# A minibinder on the DjlA N-terminal domain-containing co-chaperone

The starting design is an 82-residue minibinder that lays two helices and an N-terminal loop against its target, a co-chaperone DjlA N-terminal domain-containing protein from a Bacteroidales bacterium. Every structure and outcome described here is computed, not measured.

Target sequence: MANFNQQLVALTLATLRADGKVDAAEVEVIKRVAADLECDATKTTQLLLAENEKQVKCTDIRTYIAEVGKTVENREDKQLIMEACIQVALADKALNTKEVAVLLMVCQALECGLERFICDIAIFAQNDRDIKIDGSDAIFDEDEIIEVEN

Starting binder: NFKAFSEKEFKEIFKEYKDFAKEVIKKIKKRIFSLIFEIEELEEELKEENDEEIAEEIEELKREAKAYLKIYLLLKKFVKQN

Computed backbone of the complex, before any changes:
Amino acid sequence: MANFNQQLVALTLATLRADGKVDAAEVEVIKRVAADLECDATKTTQLLLAENEKQVKCTDIRTYIAEVGKTVENREDKQLIMEACIQVALADKALNTKEVAVLLMVCQALECGLERFICDIAIFAQNDRDIKIDGSDAIFDEDEIIEVEN
Amino acid sequence: NFKAFSEKEFKEIFKEYKDFAKEVIKKIKKRIFSLIFEIEELEEELKEENDEEIAEEIEELKREAKAYLKIYLLLKKFVKQN
Repeated sequence: MANFNQQLVALTLATLRADGKVDAAEVEVIKRVAADLECDATKTTQLLLAENEKQVKCTDIRTYIAEVGKTVENREDKQLIMEACIQVALADKALNTKEVAVLLMVCQALECGLERFICDIAIFAQNDRDIKIDGSDAIFDEDEIIEVEN
Repeated sequence: NFKAFSEKEFKEIFKEYKDFAKEVIKKIKKRIFSLIFEIEELEEELKEENDEEIAEEIEELKREAKAYLKIYLLLKKFVKQN
């Protein structure tokens, strides 16, 4: 509870940093998500600056994400933060493998169940018309299971 | 300004999370098959009774299935990067 705003900001910011620069429009998405979760706007702005400083100096962002996620003990807070990270990742018009990698890290750090994670992604992805998929992949690769020895 | 993760960091992440991503892929496939089955059942009901609520539910389920398919294909790409 007392740390929820910091935890939310830390993990959503890490998600935005996955594949490029975080611009002002993307930071505003975090502020909107935090406001929707009743976080104080002034505090959220202060936390964005503070957490960015930590992340820029961080030598291992995976450890940073794991340590923040471990501090989230309340099950509802875990779910709200996971949803926020998914919303933020999908708000920038394209979901790519780097953003998926960070979402998987967050999911594991928060110890979210896979069923919940999958449902959350699908709910938010239904509204994202800009998700880009390479045209080379088949809809279902039934042969993948049979062939697979890597 | 805000710093992106390095390409070296992502190479390590792709290797580390490959098996976890494969678990997610399995569950998504199961979910998609379940949605397809539910859609087919509702389509049979629609043949017996032309009901706008049933037609709307079918379209909702199709949108959900398409969302899962987008994520499935992206996770397949994630797994293939190593």

The binder's loop lies near target Leu13 and Arg17. Helix 1 runs across target Ala101, Leu104 and Leu114, while helix 2 reaches from target Gln126 back to Thr97. Each round makes substitutions in the parent, the best binder so far, and is judged against it.

## Helix 1 and target Thr97 and Arg62

Round 1 introduces p.Phe14Tyr, and predicted affinity is higher. The ring still packs on target Thr97, though no longer on Ala101, and the new hydroxyl allows a hydrogen bond to that threonine. This bond probably explains the gain, even though binder Gln81 loses its own to the same residue. The variant becomes the parent.

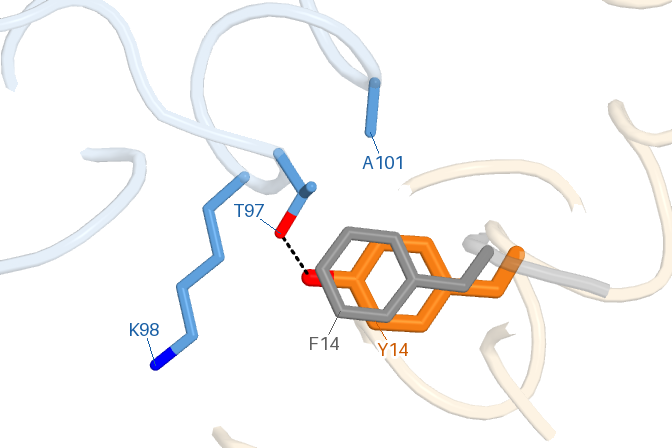
Binder p.Phe14Tyr beside target Thr97, Lys98 and Ala101, with the old side chain gray, the new one orange and target residues blue. The close-ups each come from a single predicted structure, whose polar contacts are dashed; only those that persist from model to model count as bonds in the text.

In round 2, p.Glu12Gln/p.Arg63Thr leaves predicted affinity about the same. Binder Gln12 rests against target Arg62 where glutamate formed a salt bridge, and position 63 only grazes target Gln126 before and after. The bridge seems dispensable, perhaps because binder Glu16 also pairs with that arginine. The parent stays.

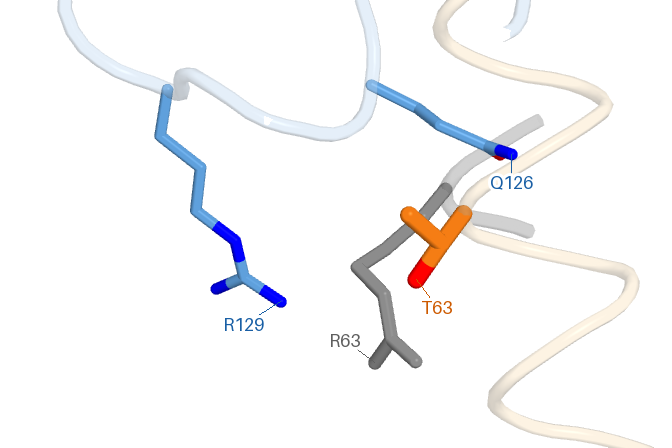
Binder p.Arg63Thr with target Gln126 and Arg129.

Round 3, p.Glu16Gln/p.Lys70Val, brings a predicted loss and is discarded. The salt bridge from binder position 16 to target Arg62 becomes a hydrogen bond, and the shorter Val70 keeps target Ile133 but loses Ser136. Either the missing charge or the reduced reach could be responsible.

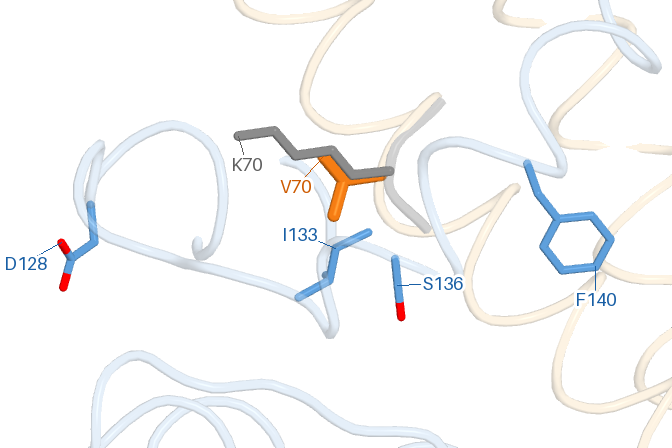
Binder p.Lys70Val with target Asp128, Ile133, Ser136 and Phe140.

## The surface from target Leu95 to Gln108

With p.Tyr17Trp/p.Phe78Tyr in round 4, the modelled interface deteriorates sharply. In the parent, which is retained, Tyr17 packs on target Leu104 and Met105 and hydrogen-bonds to Gln108, while Phe78 covers target Thr97, Ala101 and Leu104. The variant has no reliable placement, so crowding by the larger side chains is only a possibility.

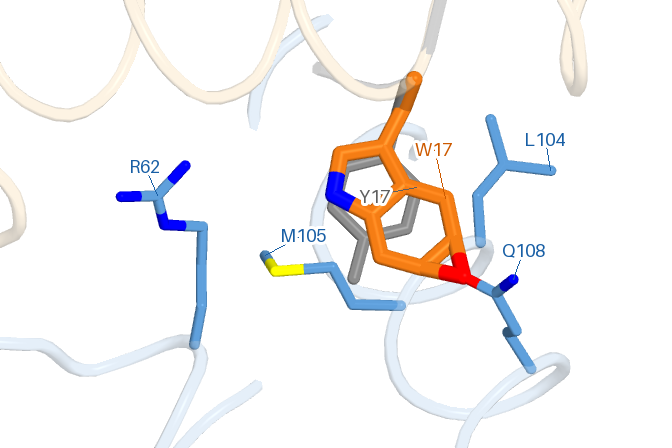
Binder p.Tyr17Trp with target Arg62, Leu104, Met105 and Gln108.

Round 5 tests p.Tyr14Asp/p.Leu74Tyr, which is strongly disfavored by the calculation and dropped. No dependable bound arrangement emerges. Aspartate removes the binder's ring from target Thr97, and tyrosine may fit poorly where Leu74 nestles among target Leu95, Val100, Ile133 and their neighbors.

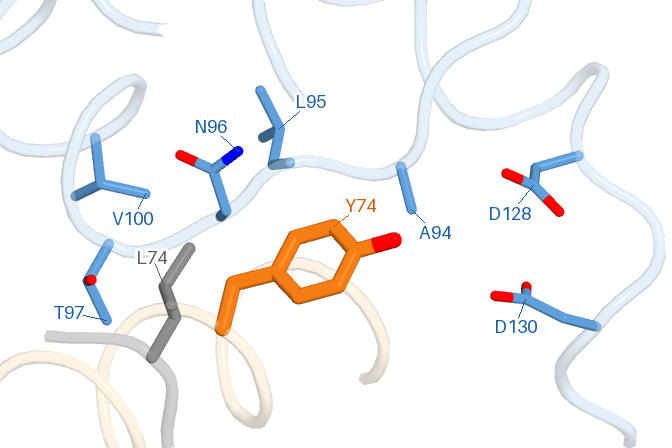
Binder p.Leu74Tyr with target Ala94, Leu95, Asn96, Thr97, Val100, Asp128 and Asp130.

The pair in round 6, p.Leu69Ile/p.Phe78Leu, is expected to reduce affinity. Binder Ile69 packs on target Phe140 as leucine did, but Leu78 retains only target Ala101, and binder Tyr14 loses its hold on target Thr97. Thinner coverage of this helix is the likelier cause. The parent is unchanged.

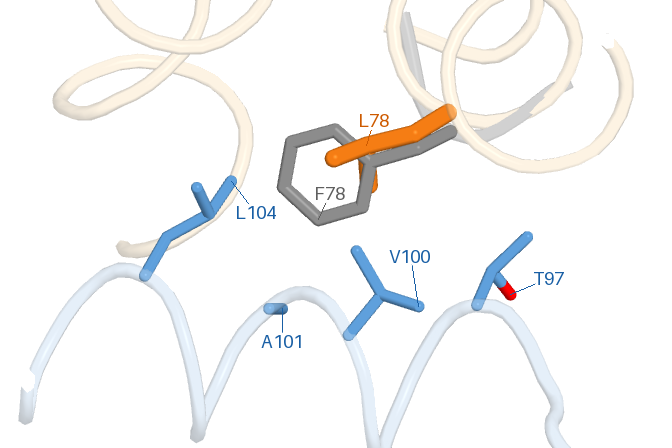
Binder p.Phe78Leu with target Thr97, Val100, Ala101 and Leu104.

## Helix 2 and target Ala122 to Phe140

For p.Glu64Asn, round 7 returns essentially unchanged predicted affinity, and the substitution is not kept. Binder Asn64 hydrogen-bonds to target Gln126, which glutamate hardly reached. A new bond at a rim may do little more than replace one to water.

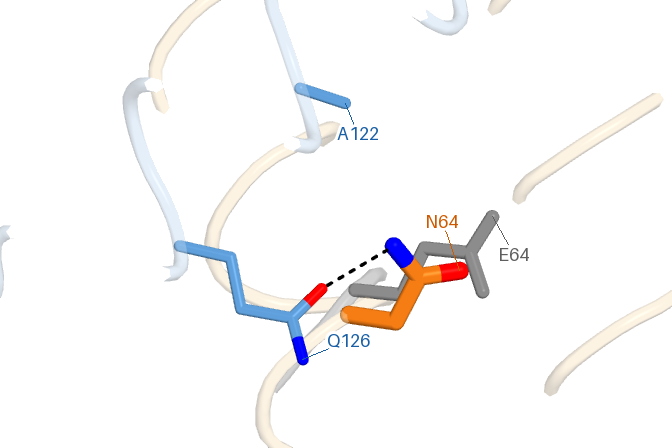
Binder p.Glu64Asn with target Ala122 and Gln126.

Round 8 combines p.Ala67Val/p.Lys70Arg, and the modelled interface improves. Binder Val67 offers more nonpolar surface to target Ala122 and Gln126, though it loses Ala125. Arg70 keeps lysine's reach and charge, packing on target Ile133 and Ser136. With no new partners at either position, the contacts do not explain the gain. Both substitutions enter the parent.

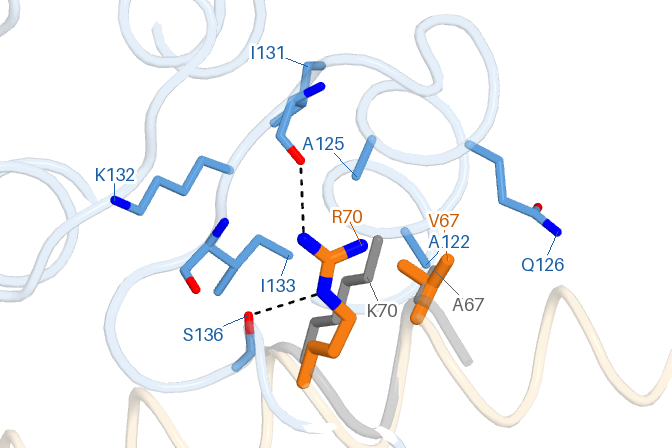
Binder p.Ala67Val/p.Lys70Arg with target Ala122, Ala125, Gln126, Ile131, Lys132, Ile133 and Ser136.

In round 9, p.Lys66Leu makes no appreciable difference to predicted affinity and is set aside. Both side chains merely brush target Phe140, so the added hydrophobicity probably has little to act on.

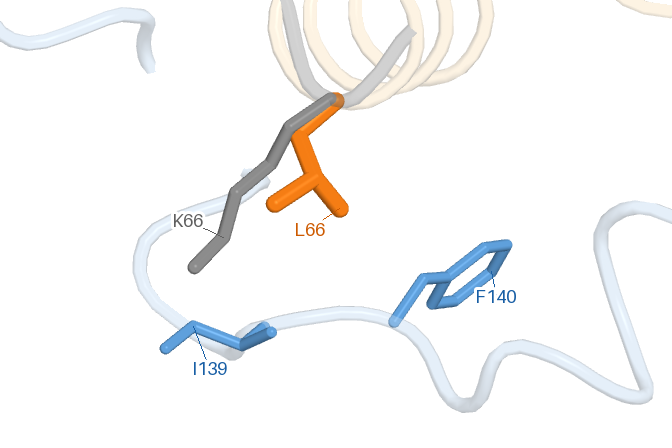
Binder p.Lys66Leu with target Ile139 and Phe140.

## The N-terminal loop and its helix 2 counterparts

Round 10 makes p.Phe2Ile/p.Arg63Tyr, a predicted gain that becomes the parent. Binder Ile2 preserves packing on target Leu13, Val22 and Asn52, while Tyr63 lays its ring against target Gln126 and Arg129, where arginine made little contact. Binder Phe5 also gains a backbone hydrogen bond with target Arg17. Either end of the interface could contribute.

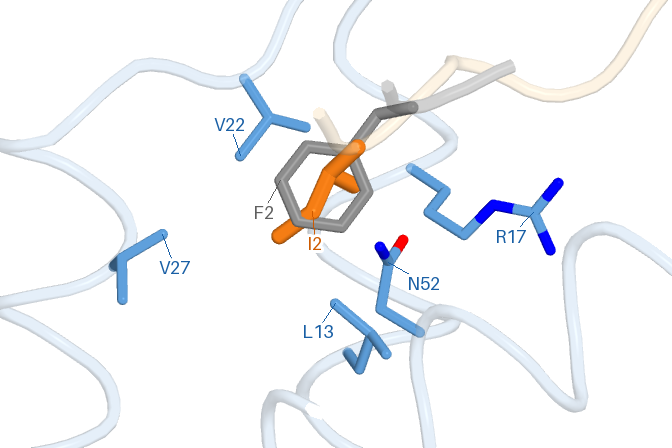
Binder p.Phe2Ile with target Leu13, Arg17, Val22, Val27 and Asn52.

After p.Phe5His/p.Glu9Lys in round 11, predicted affinity is much lower, and no trustworthy complex is obtained. The parent's Phe5 sits among target Ala14, Arg17, Ile61 and Val102, whereas its Glu9 scarcely meets target Cys58. Histidine may be too polar for that largely hydrophobic site, although the charge reversal could also matter. Neither is kept.

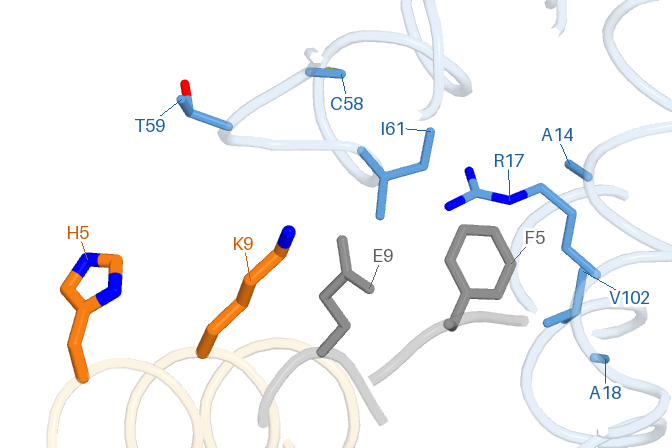
Binder p.Phe5His/p.Glu9Lys, laid onto the parent's pose, with target Ala14, Arg17, Ala18, Cys58, Thr59, Ile61 and Val102.

Round 12, p.Ile2Asp/p.Phe78Ile, is disfavored by the calculation, so the parent stands. Binder Asp2 hydrogen-bonds to target Asn52 but abandons Leu13 and Val22, nonpolar partners that suit a carboxylate poorly. Ile78 touches target Thr97, Val100 and Ala101 but misses Leu104. As with leucine at this position, binder Tyr14 loses its hydrogen bond.

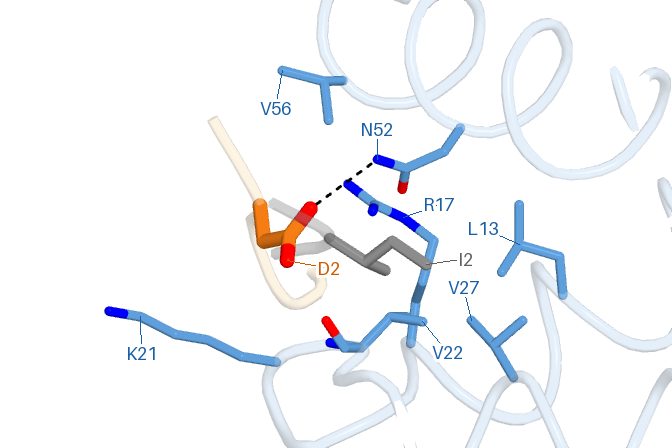
Binder p.Ile2Asp with target Leu13, Arg17, Lys21, Val22, Val27, Asn52 and Val56.

## Between the two helices

Round 13 introduces p.Leu73Pro/p.Leu74Ile, a large predicted loss that is not carried forward. Binder Ile74 keeps all of leucine's partners, and Pro73 meets target Gly135 and Ser136, but the binder shifts and Phe5 loses its backbone bond to target Arg17. Proline cannot donate a helical hydrogen bond and may distort helix 2; isoleucine's branching may add strain.

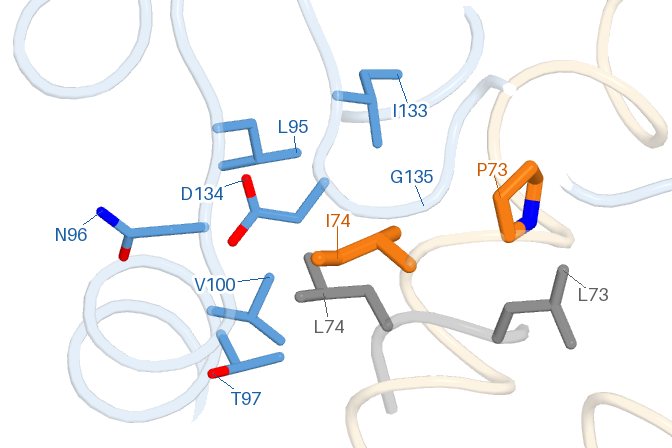
Binder p.Leu73Pro/p.Leu74Ile with target Leu95, Asn96, Thr97, Val100, Ile133, Asp134 and Gly135.

In round 14, p.Ala4Val/p.Lys27Phe/p.Leu75Trp is expected to enhance affinity. Binder Trp75 spreads over target Val100, Leu104, Phe117 and Ile118, a patch that leucine only skimmed. Phe27 stays against target Leu114 and Glu115 but gives up the salt bridge and Ile118, while Val4 makes only glancing contact around target Gly20. Binder Arg70 gains a salt bridge to target Glu144. Filling the hydrophobic patch is a plausible cause, though not an isolated one. All three join the parent.

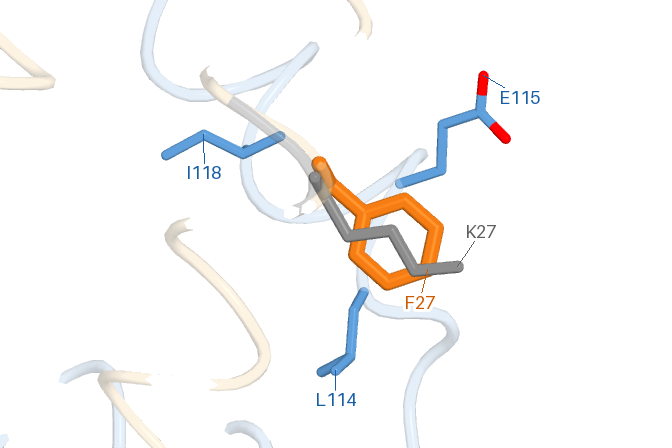
Binder p.Lys27Phe with target Leu114, Glu115 and Ile118.

With p.Lys30Pro/p.Phe78Arg, round 15 gives far lower predicted affinity and is discarded. The binder cannot be placed with confidence. Lys30 had barely reached target Glu115, but proline there may disrupt helix 1, and Arg78 would bring a charge to target Val100, Ala101 and Leu104.

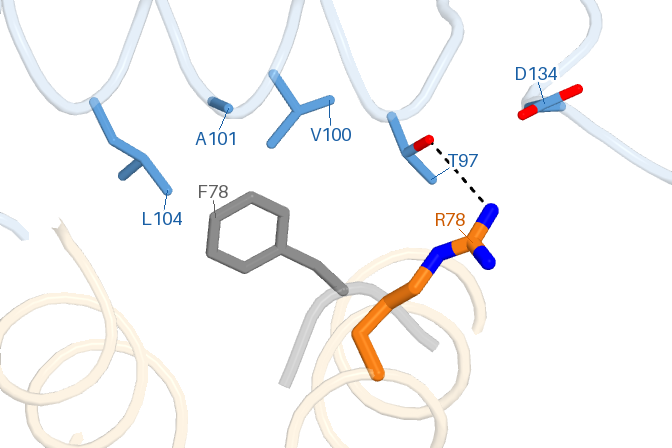
Binder p.Phe78Arg with target Thr97, Val100, Ala101, Leu104 and Asp134.

## Aromatic sites and the target's acidic tail

Round 16 applies p.Phe5Tyr/p.Leu73Phe/p.Gln81Met, and the modelled interface is about as good as before. Binder Tyr5 keeps packing on target Ile61 and Val102 and hydrogen-bonds to the backbone of Ala14, so the site appears to accept a hydroxyl on the benzene ring. Phe73 exchanges target Ile146 for Phe140, and Met81 settles on target Thr97. These contacts bring no net benefit, and the parent remains.

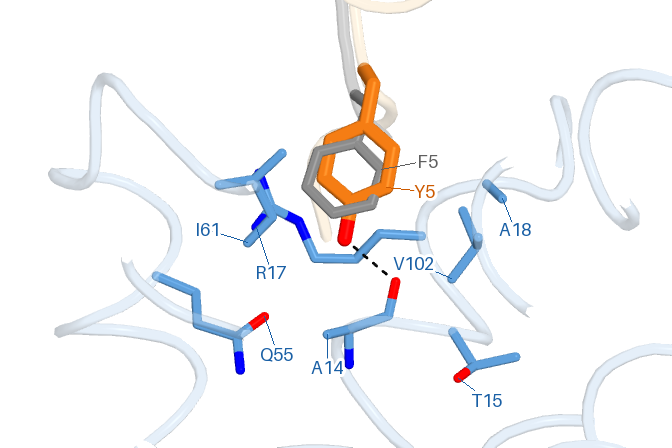
Binder p.Phe5Tyr with target Ala14, Thr15, Arg17, Ala18, Gln55, Ile61 and Val102.

In round 17, p.Tyr14Trp/p.Ala21Glu/p.Arg70Tyr is expected to reduce affinity greatly, and no credible binding mode is found. Binder Trp14 lacks the hydroxyl that engaged target Thr97, and Glu21 puts a charge near target Leu104. Tyr70 cannot reproduce arginine's salt bridge to target Glu144 and may lose its bond to the Asp137 backbone. These effects cannot be separated, and none of the substitutions is kept.

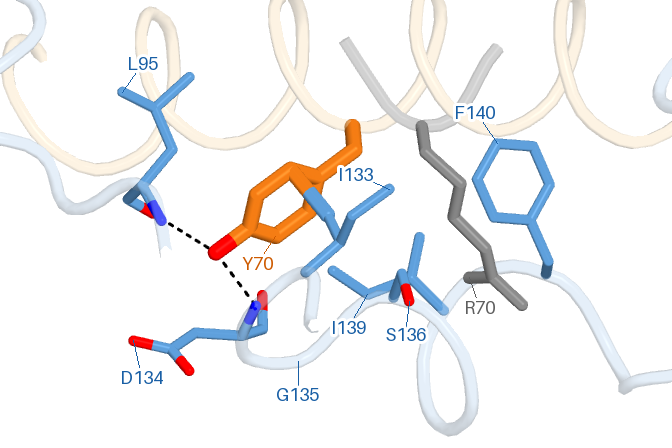
Binder p.Arg70Tyr with target Leu95, Ile133, Asp134, Gly135, Ser136, Ile139 and Phe140.

## The assembled interface

The best design is the parent from round 14, carrying p.Phe2Ile/p.Ala4Val/p.Phe14Tyr/p.Lys27Phe/p.Arg63Tyr/p.Ala67Val/p.Lys70Arg/p.Leu75Trp. Its interface is modelled with confidence, and its predicted affinity is far higher than at the start.

Final binder: NIKVFSEKEFKEIYKEYKDFAKEVIKFIKKRIFSLIFEIEELEEELKEENDEEIAEEIEELKYEAKVYLRIYLLWKKFVKQN

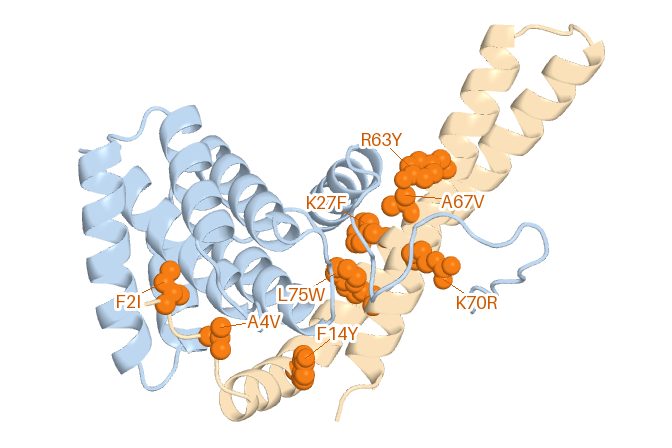
The final complex, with the target pale blue, the binder pale orange and side chains that differ from the start as orange spheres.

The predictions favor broad hydrophobic coverage of the target from Val100 to Ile118, supplied by binder Tyr17, Phe20, Leu74, Trp75 and Phe78. Binder Tyr14 adds a hydrogen bond to target Thr97, the only gain traced to a single substitution. In the loop, they favor a nonpolar residue at position 2 and phenylalanine or tyrosine at 5. Along helix 2, they favor Tyr63 and Val67 against target Gln126, and a long, positive side chain at 70 facing the acidic tail.

Designs fare worse in the calculation when they replace binder Phe78 or Leu74, put tryptophan at 14 or 17, bring charge to nonpolar sites or insert proline into a helix, although each such change comes with others. Extra hydrogen bonds or hydrophobicity at rim positions 64 and 66 offer no predicted advantage.